The target is a NUDIX hydrolase from Streptomyces.

Target sequence: MVSARLNADNPSHPPPKQSWSQLVAEPVTPTIRTSAKAVVVHDGQVLLQRASWEGQDCYFLPGGGQNPGEPLDQTARREVHEETGLTVTVDRLLWLREYIGANHDHADTEAGTHRIEAIFHCTPEGDPGRLGGHAEDDVQTGLEWVDLEKVPGLNLLPHTLRRPIAALATGQPSSGYLGDVA

Starting minibinder sequence: MEEYTPRELGRALRKRLRKRGVSKENAKKAAFFFRMIFDYRGIDVISEAELERITEEVVERVQ

Predicted structure:
Amino acid sequence: MVSARLNADNPSHPPPKQSWSQLVAEPVTPTIRTSAKAVVVHDGQVLLQRASWEGQDCYFLPGGGQNPGEPLDQTARREVHEETGLTVTVDRLLWLREYIGANHDHADTEAGTHRIEAIFHCTPEGDPGRLGGHAEDDVQTGLEWVDLEKVPGLNLLPHTLRRPIAALATGQPSSGYLGDVA
Amino acid sequence: MEEYTPRELGRALRKRLRKRGVSKENAKKAAFFFRMIFDYRGIDVISEAELERITEEVVERVQ
């Protein structure tokens, strides 16, 4: 019988200490996966998810992976509802970006990853005064409305979206293909 | 379950950390943080072995 042998069987080589944001899963056979993210805008503010661990704050747009049979605007609407409790209208596509793991800082462990991500402008349906802070998944945390103009000062991931999101505050629409960006 | 999406990883990681004696608050924070990081990195498939490695890393850092 042939077993899969990895360097993980060598206990004299503990994993290197790294920033938590740099831990990765081992890649499988490369596939192209798609996701949708939502820039939910209300009264000059954007809805972000803050995740905090060991003094590191990271901010993320709501969203996630596309299900089979689901168009990407429905992915955005579904993921926003699941993560925030809000029902949103998906207004328009803002950006399309890719992440090709082989081309970035974690290429040795992410070479098999390839994500295409559609980022939509969204508007809450009805009064967004109540956020769904109740975690159906028991891991829900910080939902925040953040002034669009303050986004460039946040550790928003991916960083490439910070200025485009802030630019929405000036009424200058931005849309397009951002390329393969981290 | 031998493979996890980021959402499934968050739930599983929290439960494993609690079993290892990590506080409810720290288990929740770590689980959500790693869920969000894997989602951001476009990593949709996390193996059982990777989940165990993350569990051990978190336990070591909080103890």

Every structure and every effect on binding that follows is a computed prediction, with no measurement behind it.

The first candidate made the swaps R7Q, K29R and A30G in the binder, and it scored below the starting design. In the binder's first helix, R7 had formed salt bridges with the target's E79, E82 and E83, and neutral glutamine found no lasting partner. In the second helix, R29 still lay against the target's W53, but glycine hardly reached it. The lost charge pairing was a plausible cause, though the swaps were not separated.

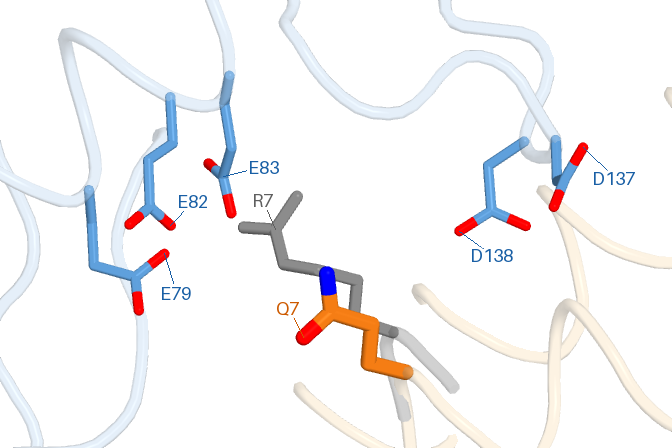
R7Q is shown with the target's E79, E82 and E83, with the old side chain gray, the new one orange and target residues blue. Each close-up shows one of several predicted models, with close polar atoms joined by dashes; only those that persist from model to model count as bonds in the text.

R7P, F33L and F34H also scored below the start, which remained the running best. Proline gave up the same salt bridges. Leucine kept the target's A51, W53 and C58 but missed W20, while histidine lost the contact F34 had made with the target's L23. The binder also shifted, so charge, packing and placement all changed together.

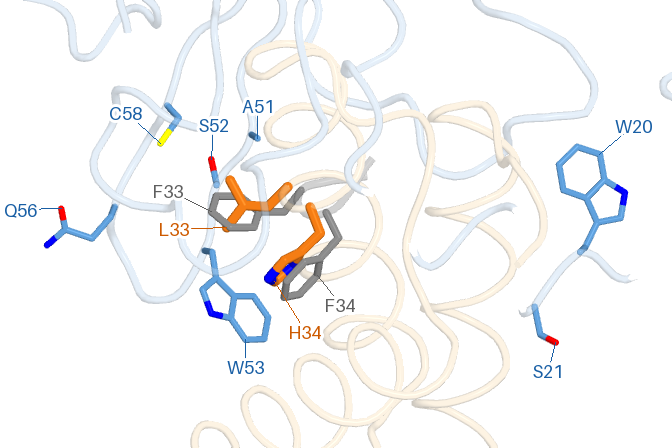
F33L and F34H are shown with the target's W20, A51, W53 and C58.

Next came F34M, F38E, R41G and R53L, which scored far below the running best. Binder R41 had rested on the target's H106 and paired with E110, and glycine could do neither. Methionine left the target's L23. With the binder repositioned, E38 paired with the target's R5, and L53, in the third helix, met the target's W20 and L23. These new contacts evidently did not make up for the losses.

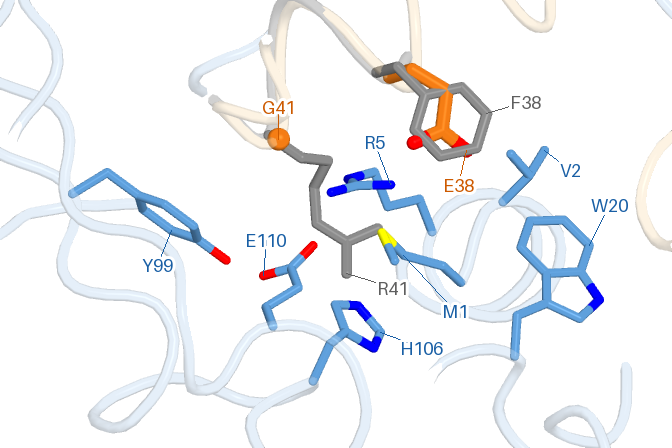
R41G and F38E are shown with the target's V2, R5, H106 and E110.

The candidate with R7N, F34W, D39V and R41L scored below the running best. Its salt bridges disappeared at binder position 7 with the target's glutamates, at 39 with K37, and at 41 with E110. In a shifted pose, W34 and L41 both reached the target's W20, but extra hydrophobic contact seemed a poor exchange for so much charge pairing.

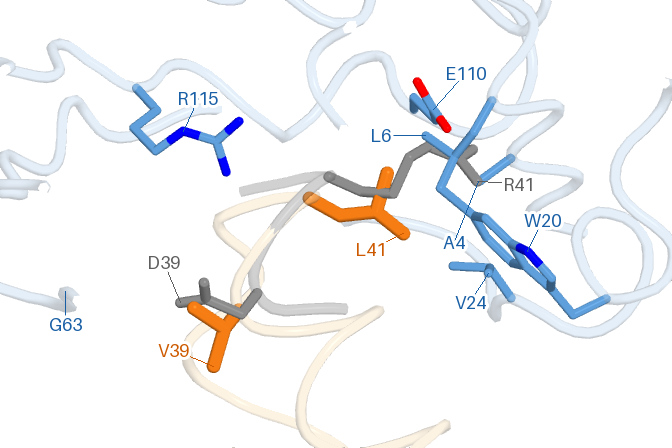
R41L and D39V are shown with the target's W20, V24, E110 and R115.

N26V, A31F, F38N and R41V together scored below the running best. Valine at binder position 26 stayed on the target's W53, but bulky F31 lost the contact alanine had made with the target's V139. N38 hydrogen-bonded to the target backbone at L23 and A25, and V41 sat against Y99, E110 and T113 without the old salt bridge. The binder moved, and its R7 and R35 both let go of the target's E83.

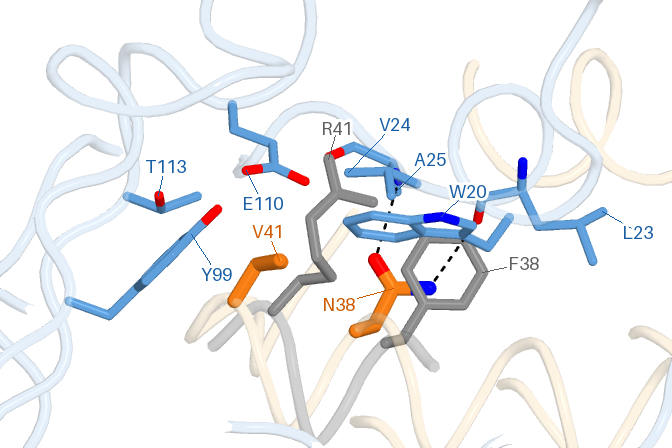
R41V and F38N are shown with the target's L23, A25, Y99, E110 and T113.

With F33M, R35P, F38A and I43K, the design scored far below the running best. Methionine at 33, like leucine before it, missed the target's W20. Proline removed the salt bridges from binder R35 to the target's E83 and D137, and may also have strained the second helix, since it lacks a backbone hydrogen-bond donor. Positions 38 and 43 had little contact before or after.

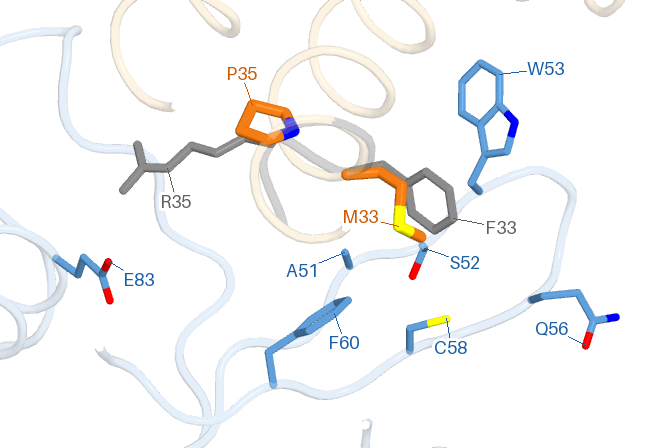
F33M and R35P are shown with the target's A51, W53, C58 and E83.

A30S, on its own, scored level with the running best and was not kept. Serine lay against the target's W53 just as alanine had, suggesting that a small side chain fitted here with or without a hydroxyl.

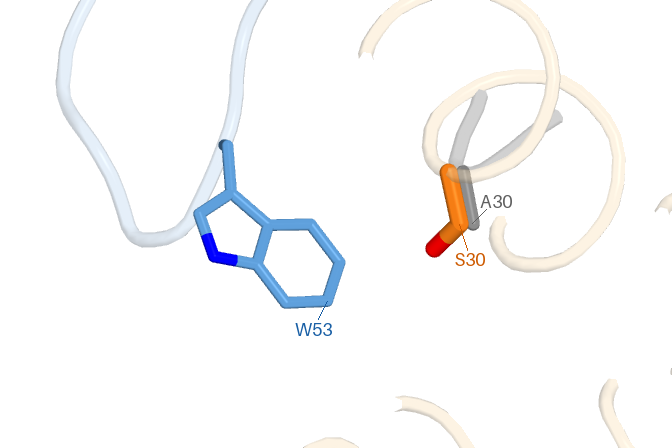
A30S is shown with the target's W53.

The single swap E50T scored above the starting design and became the running best. The glutamate, in the binder's third helix, had only grazed the target loop of V24, A25 and E26. Threonine hydrogen-bonded to that E26, as did binder S47, and binder R53 gained a hydrogen bond to the backbone of the target's L23. The likely lesson was that a short hydroxyl side chain suited this acidic neighbor better than another negative charge.

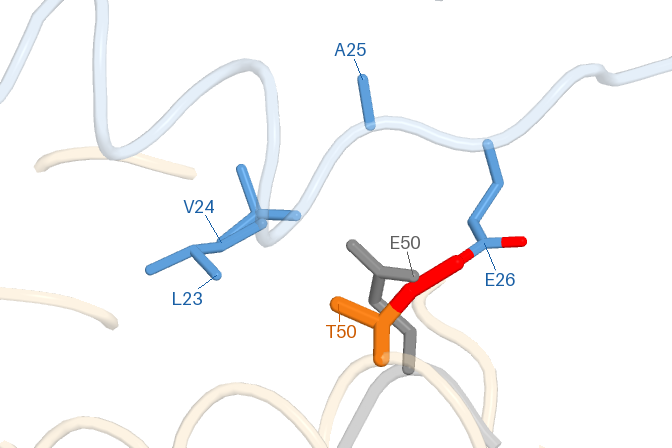
E50T is shown with the target's L23, V24, A25 and E26.

Made on that new background, F32L, R41E and T50I scored below the running best. Binder F32 had spread across the target's Q49 to A51 and V139 to T141, whereas leucine reached only Q49 and A51. Glutamate at 41 put a negative charge beside the target's E110, turning attraction into probable repulsion. Isoleucine still touched the target's E26 but could not offer threonine's hydrogen bond.

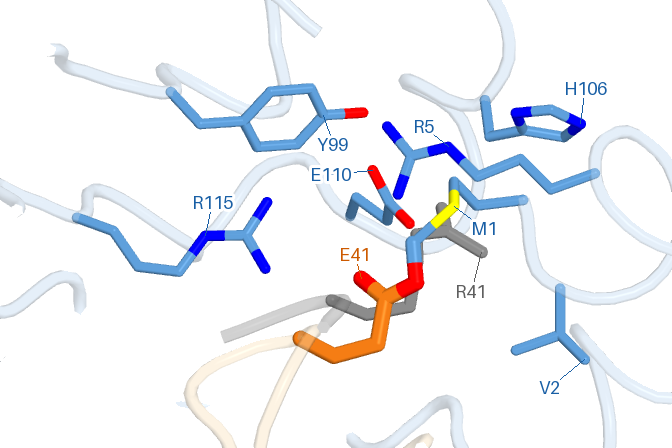
R41E is shown with the target's Y99, H106 and E110.

F34G, M36R, F38V and V58L likewise scored below the running best. Glycine surrendered most of the packing that F34 now made against the target's W20 and V24, and may have loosened the helix. Arginine at 36 stayed on the target's F60 and added polar contacts with Q49, L61 and E83. V38 kept the target's V24, and L58 reached W20 as well as W53. Losing the ring at 34 may have outweighed those gains.

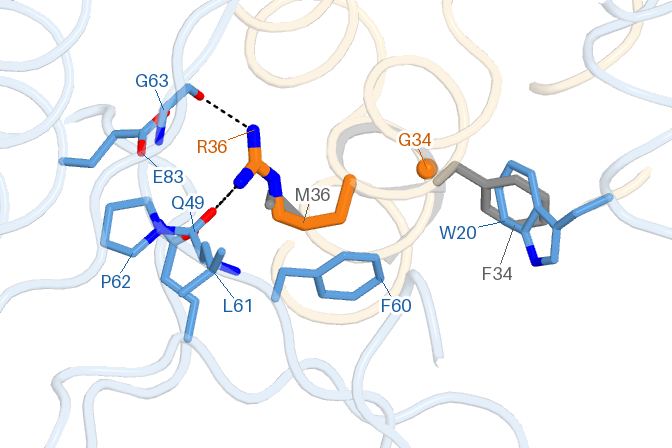
M36R and F34G are shown with the target's W20, Q49, F60, L61 and E83.

Then K28E, F32Q, R41T and R61G scored below the running best. Binder position 28 lost the target's T141, and position 61 lost its salt bridge to the target's E54. Glutamine at 32 traded broad ring packing for hydrogen bonds to the target's R50 and T141. Threonine at 41 touched the target's E110 but lacked arginine's salt bridge and its hydrogen bonds to S21, Y99 and H106.

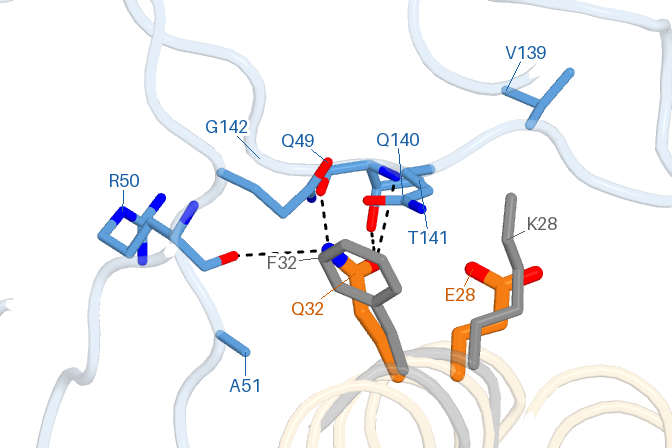
F32Q and K28E are shown with the target's R50, V139, Q140 and T141.

A candidate carrying R11D, A30I and R61Y scored below the running best. Binder position 11 had little contact either way. I30 and Y61 both lay against the target's W53, but the salt bridge to E54 was gone. The pose changed too, parting binder R7 from the target's E83, perhaps because the bulkier residues needed room around the tryptophan.

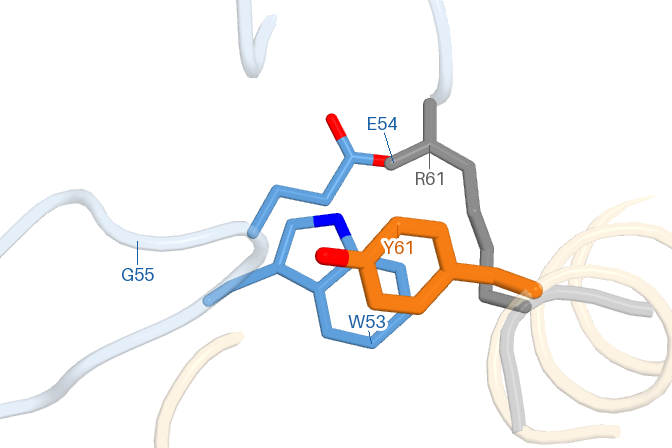
R61Y is shown with the target's W53, E54 and G55, with the old binder laid onto the new pose.

S47N alone scored about even with the running best and was set aside. Asparagine, in the loop before the binder's third helix, lost serine's hydrogen bond to the target's E26, and binder R53 lost its bond to the target's L23. Those bonds appeared dispensable, which pointed to position 50 itself as the source of the earlier gain.

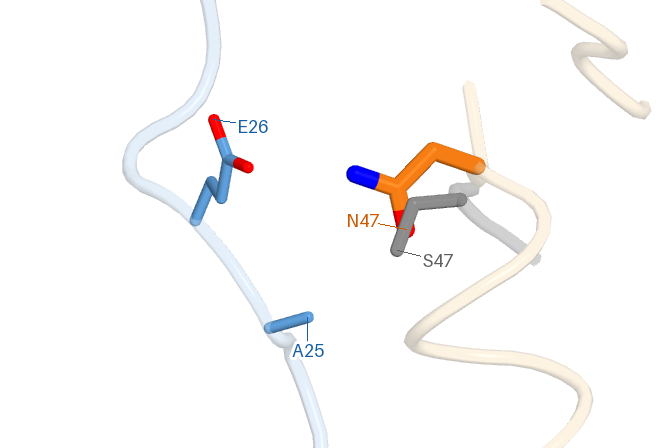
S47N is shown with the target's A25 and E26.

D44I, another lone swap in that loop, scored below the running best. Aspartate had formed salt bridges with the target's R33 and R115, while isoleucine merely leaned on R33. The R53 bond was lost again, but that had been tolerated before, so the missing negative charge was the likelier explanation.

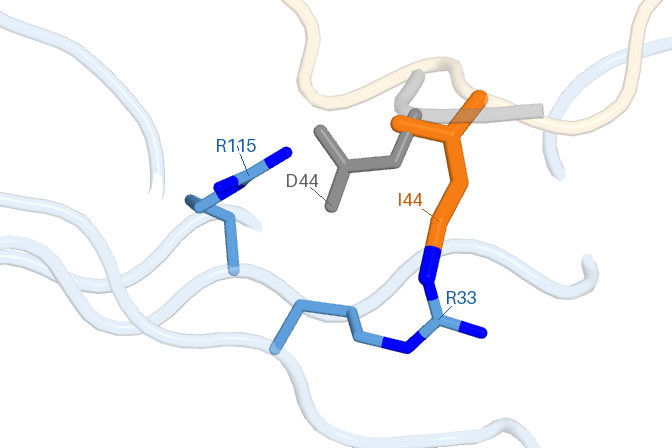
D44I is shown with the target's R33 and R115.

R7K, K29R, F32Y and I43F scored on a par with the running best, which stayed unchanged. Lysine preserved the salt bridges to the target's E79, E82 and E83, and R29 touched the target's S52 as well as W53. Tyrosine retained much of the ring packing and hydrogen-bonded to the target's Q49 and Q140, while F43 extended from E110 to V24 and T113. Here, more contacts brought no net gain.

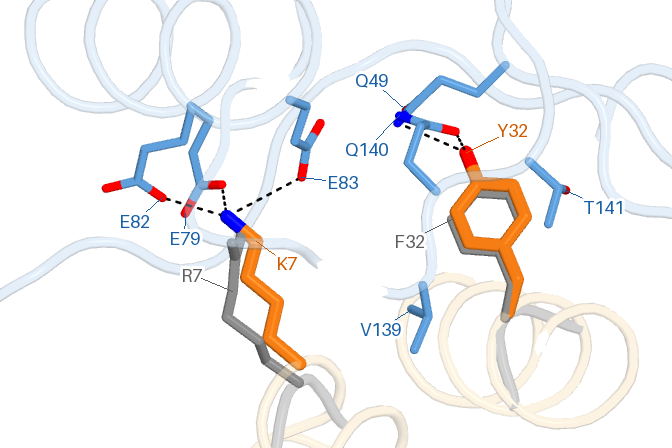
F32Y and R7K are shown with the target's Q49, E79, E82, E83 and Q140.

The combination of F32Y, M36L and E57Y scored above the running best, and all three swaps were carried forward. Y32 sat against the target's A51 and V139, and leucine at 36 kept F60 while exchanging A51 for Q49. Binder E57 had touched only L23, but tyrosine reached the target's W20, L23 and W53. Binder F34, I37 and F38 also gained contacts with target aromatic rings. A fuller hydrophobic cluster was a reasonable explanation, though no one swap could claim the credit.

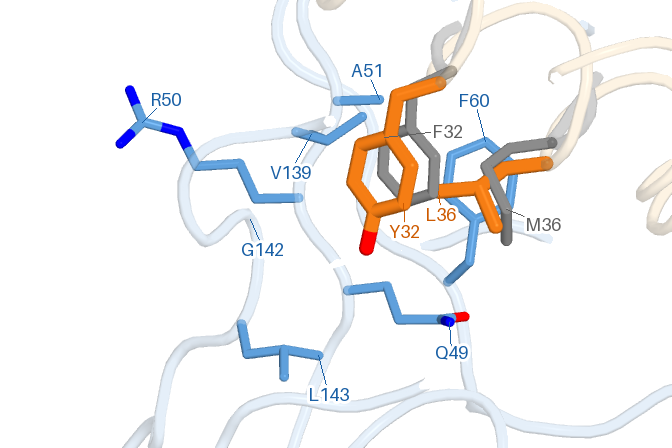
F32Y and M36L are shown with the target's Q49, A51, F60 and V139.

K28R scored much the same as this running best and was not adopted. Lysine had rested on the target's V139, whereas arginine made no lasting contact, and binder Y32 also slipped off V139. The design apparently did not depend heavily on either contact.

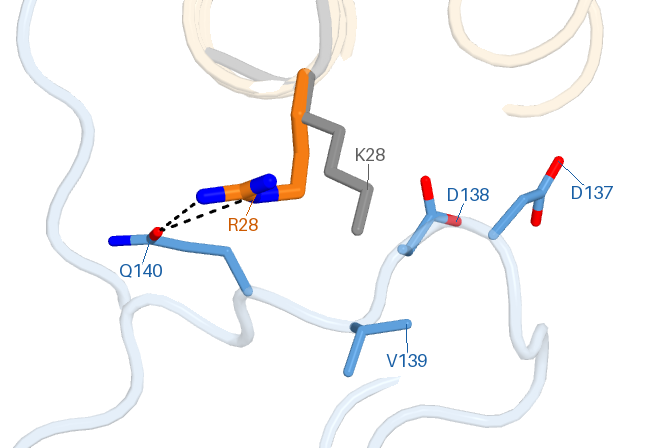
K28R is shown with the target loop from D137 to Q140.

R7K, R14L, K29R and R35Q scored above the running best and took its place. Lysine kept the salt bridges to the target's glutamates and packed against E83, despite lying near the target's positive R78. In the first helix, binder R14 had touched D138, and leucine instead settled against the target's D137 and V139. R29 made fuller contact with the target's S52. Position 35 was by now only marginally engaged, as arginine or as glutamine. Since R7K and K29R had appeared in a candidate that made no headway, the swaps at 14 and 35 may have mattered more, but neither was tried alone.

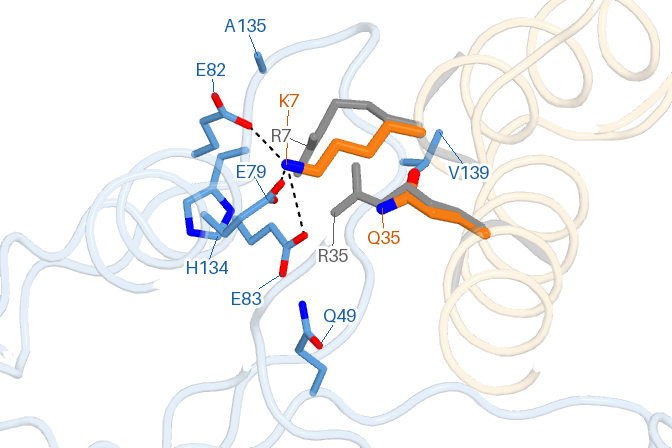
R7K and R35Q are shown with the target's Q49, E79, E82, E83 and V139.

That candidate was the best overall and scored far above the start, with a confidently predicted interface. It carried R7K, R14L, K29R, F32Y, R35Q, M36L, E50T and E57Y.

Final sequence: MEEYTPKELGRALLKRLRKRGVSKENAKRAAYFFQLIFDYRGIDVISEATLERITEYVVERVQ

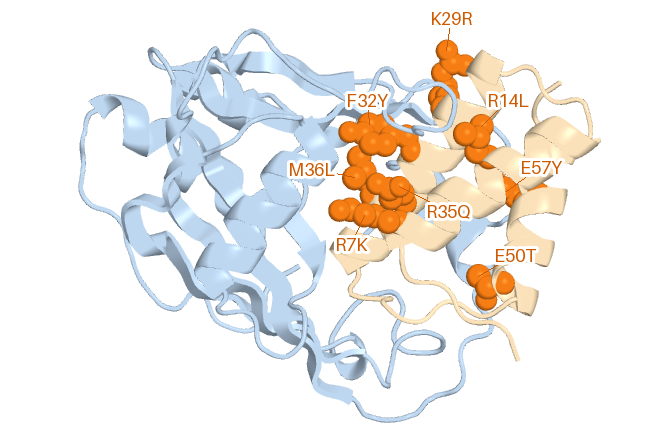
The final complex is shown with the target pale blue, the binder pale orange and the side chains that differ from the start as orange spheres.

So what did this target want? The predictions favored a hydrophobic center, with binder rings at 33, 34, 38 and 57 around the target's W20, L23, V24 and W53, and with L36, I37 and Y40 on the target's F60. They favored phenylalanine or tyrosine at 32, near the target's A51 and V139, and accepted alanine or serine at 30 and leucine at 14.

Around that center, they favored matched charges: lysine or arginine at binder position 7 for the target's E79, E82 and E83, arginine at 41 for E110 and at 61 for E54, and aspartate at 39 and 44 for the target's basic R33, K37 and R115. Threonine at 50 suited the target's E26. The evidence was cleanest for positions 44 and 50, which were changed alone, and the rest came from grouped swaps or modelled contacts.

The predictions argued against stripping those charges, placing an acid beside the target's E26 or E110, removing the rings at binder positions 32 to 34, and putting proline or glycine into the second helix. New contacts alone were a poor guide when established ones were lost to make them.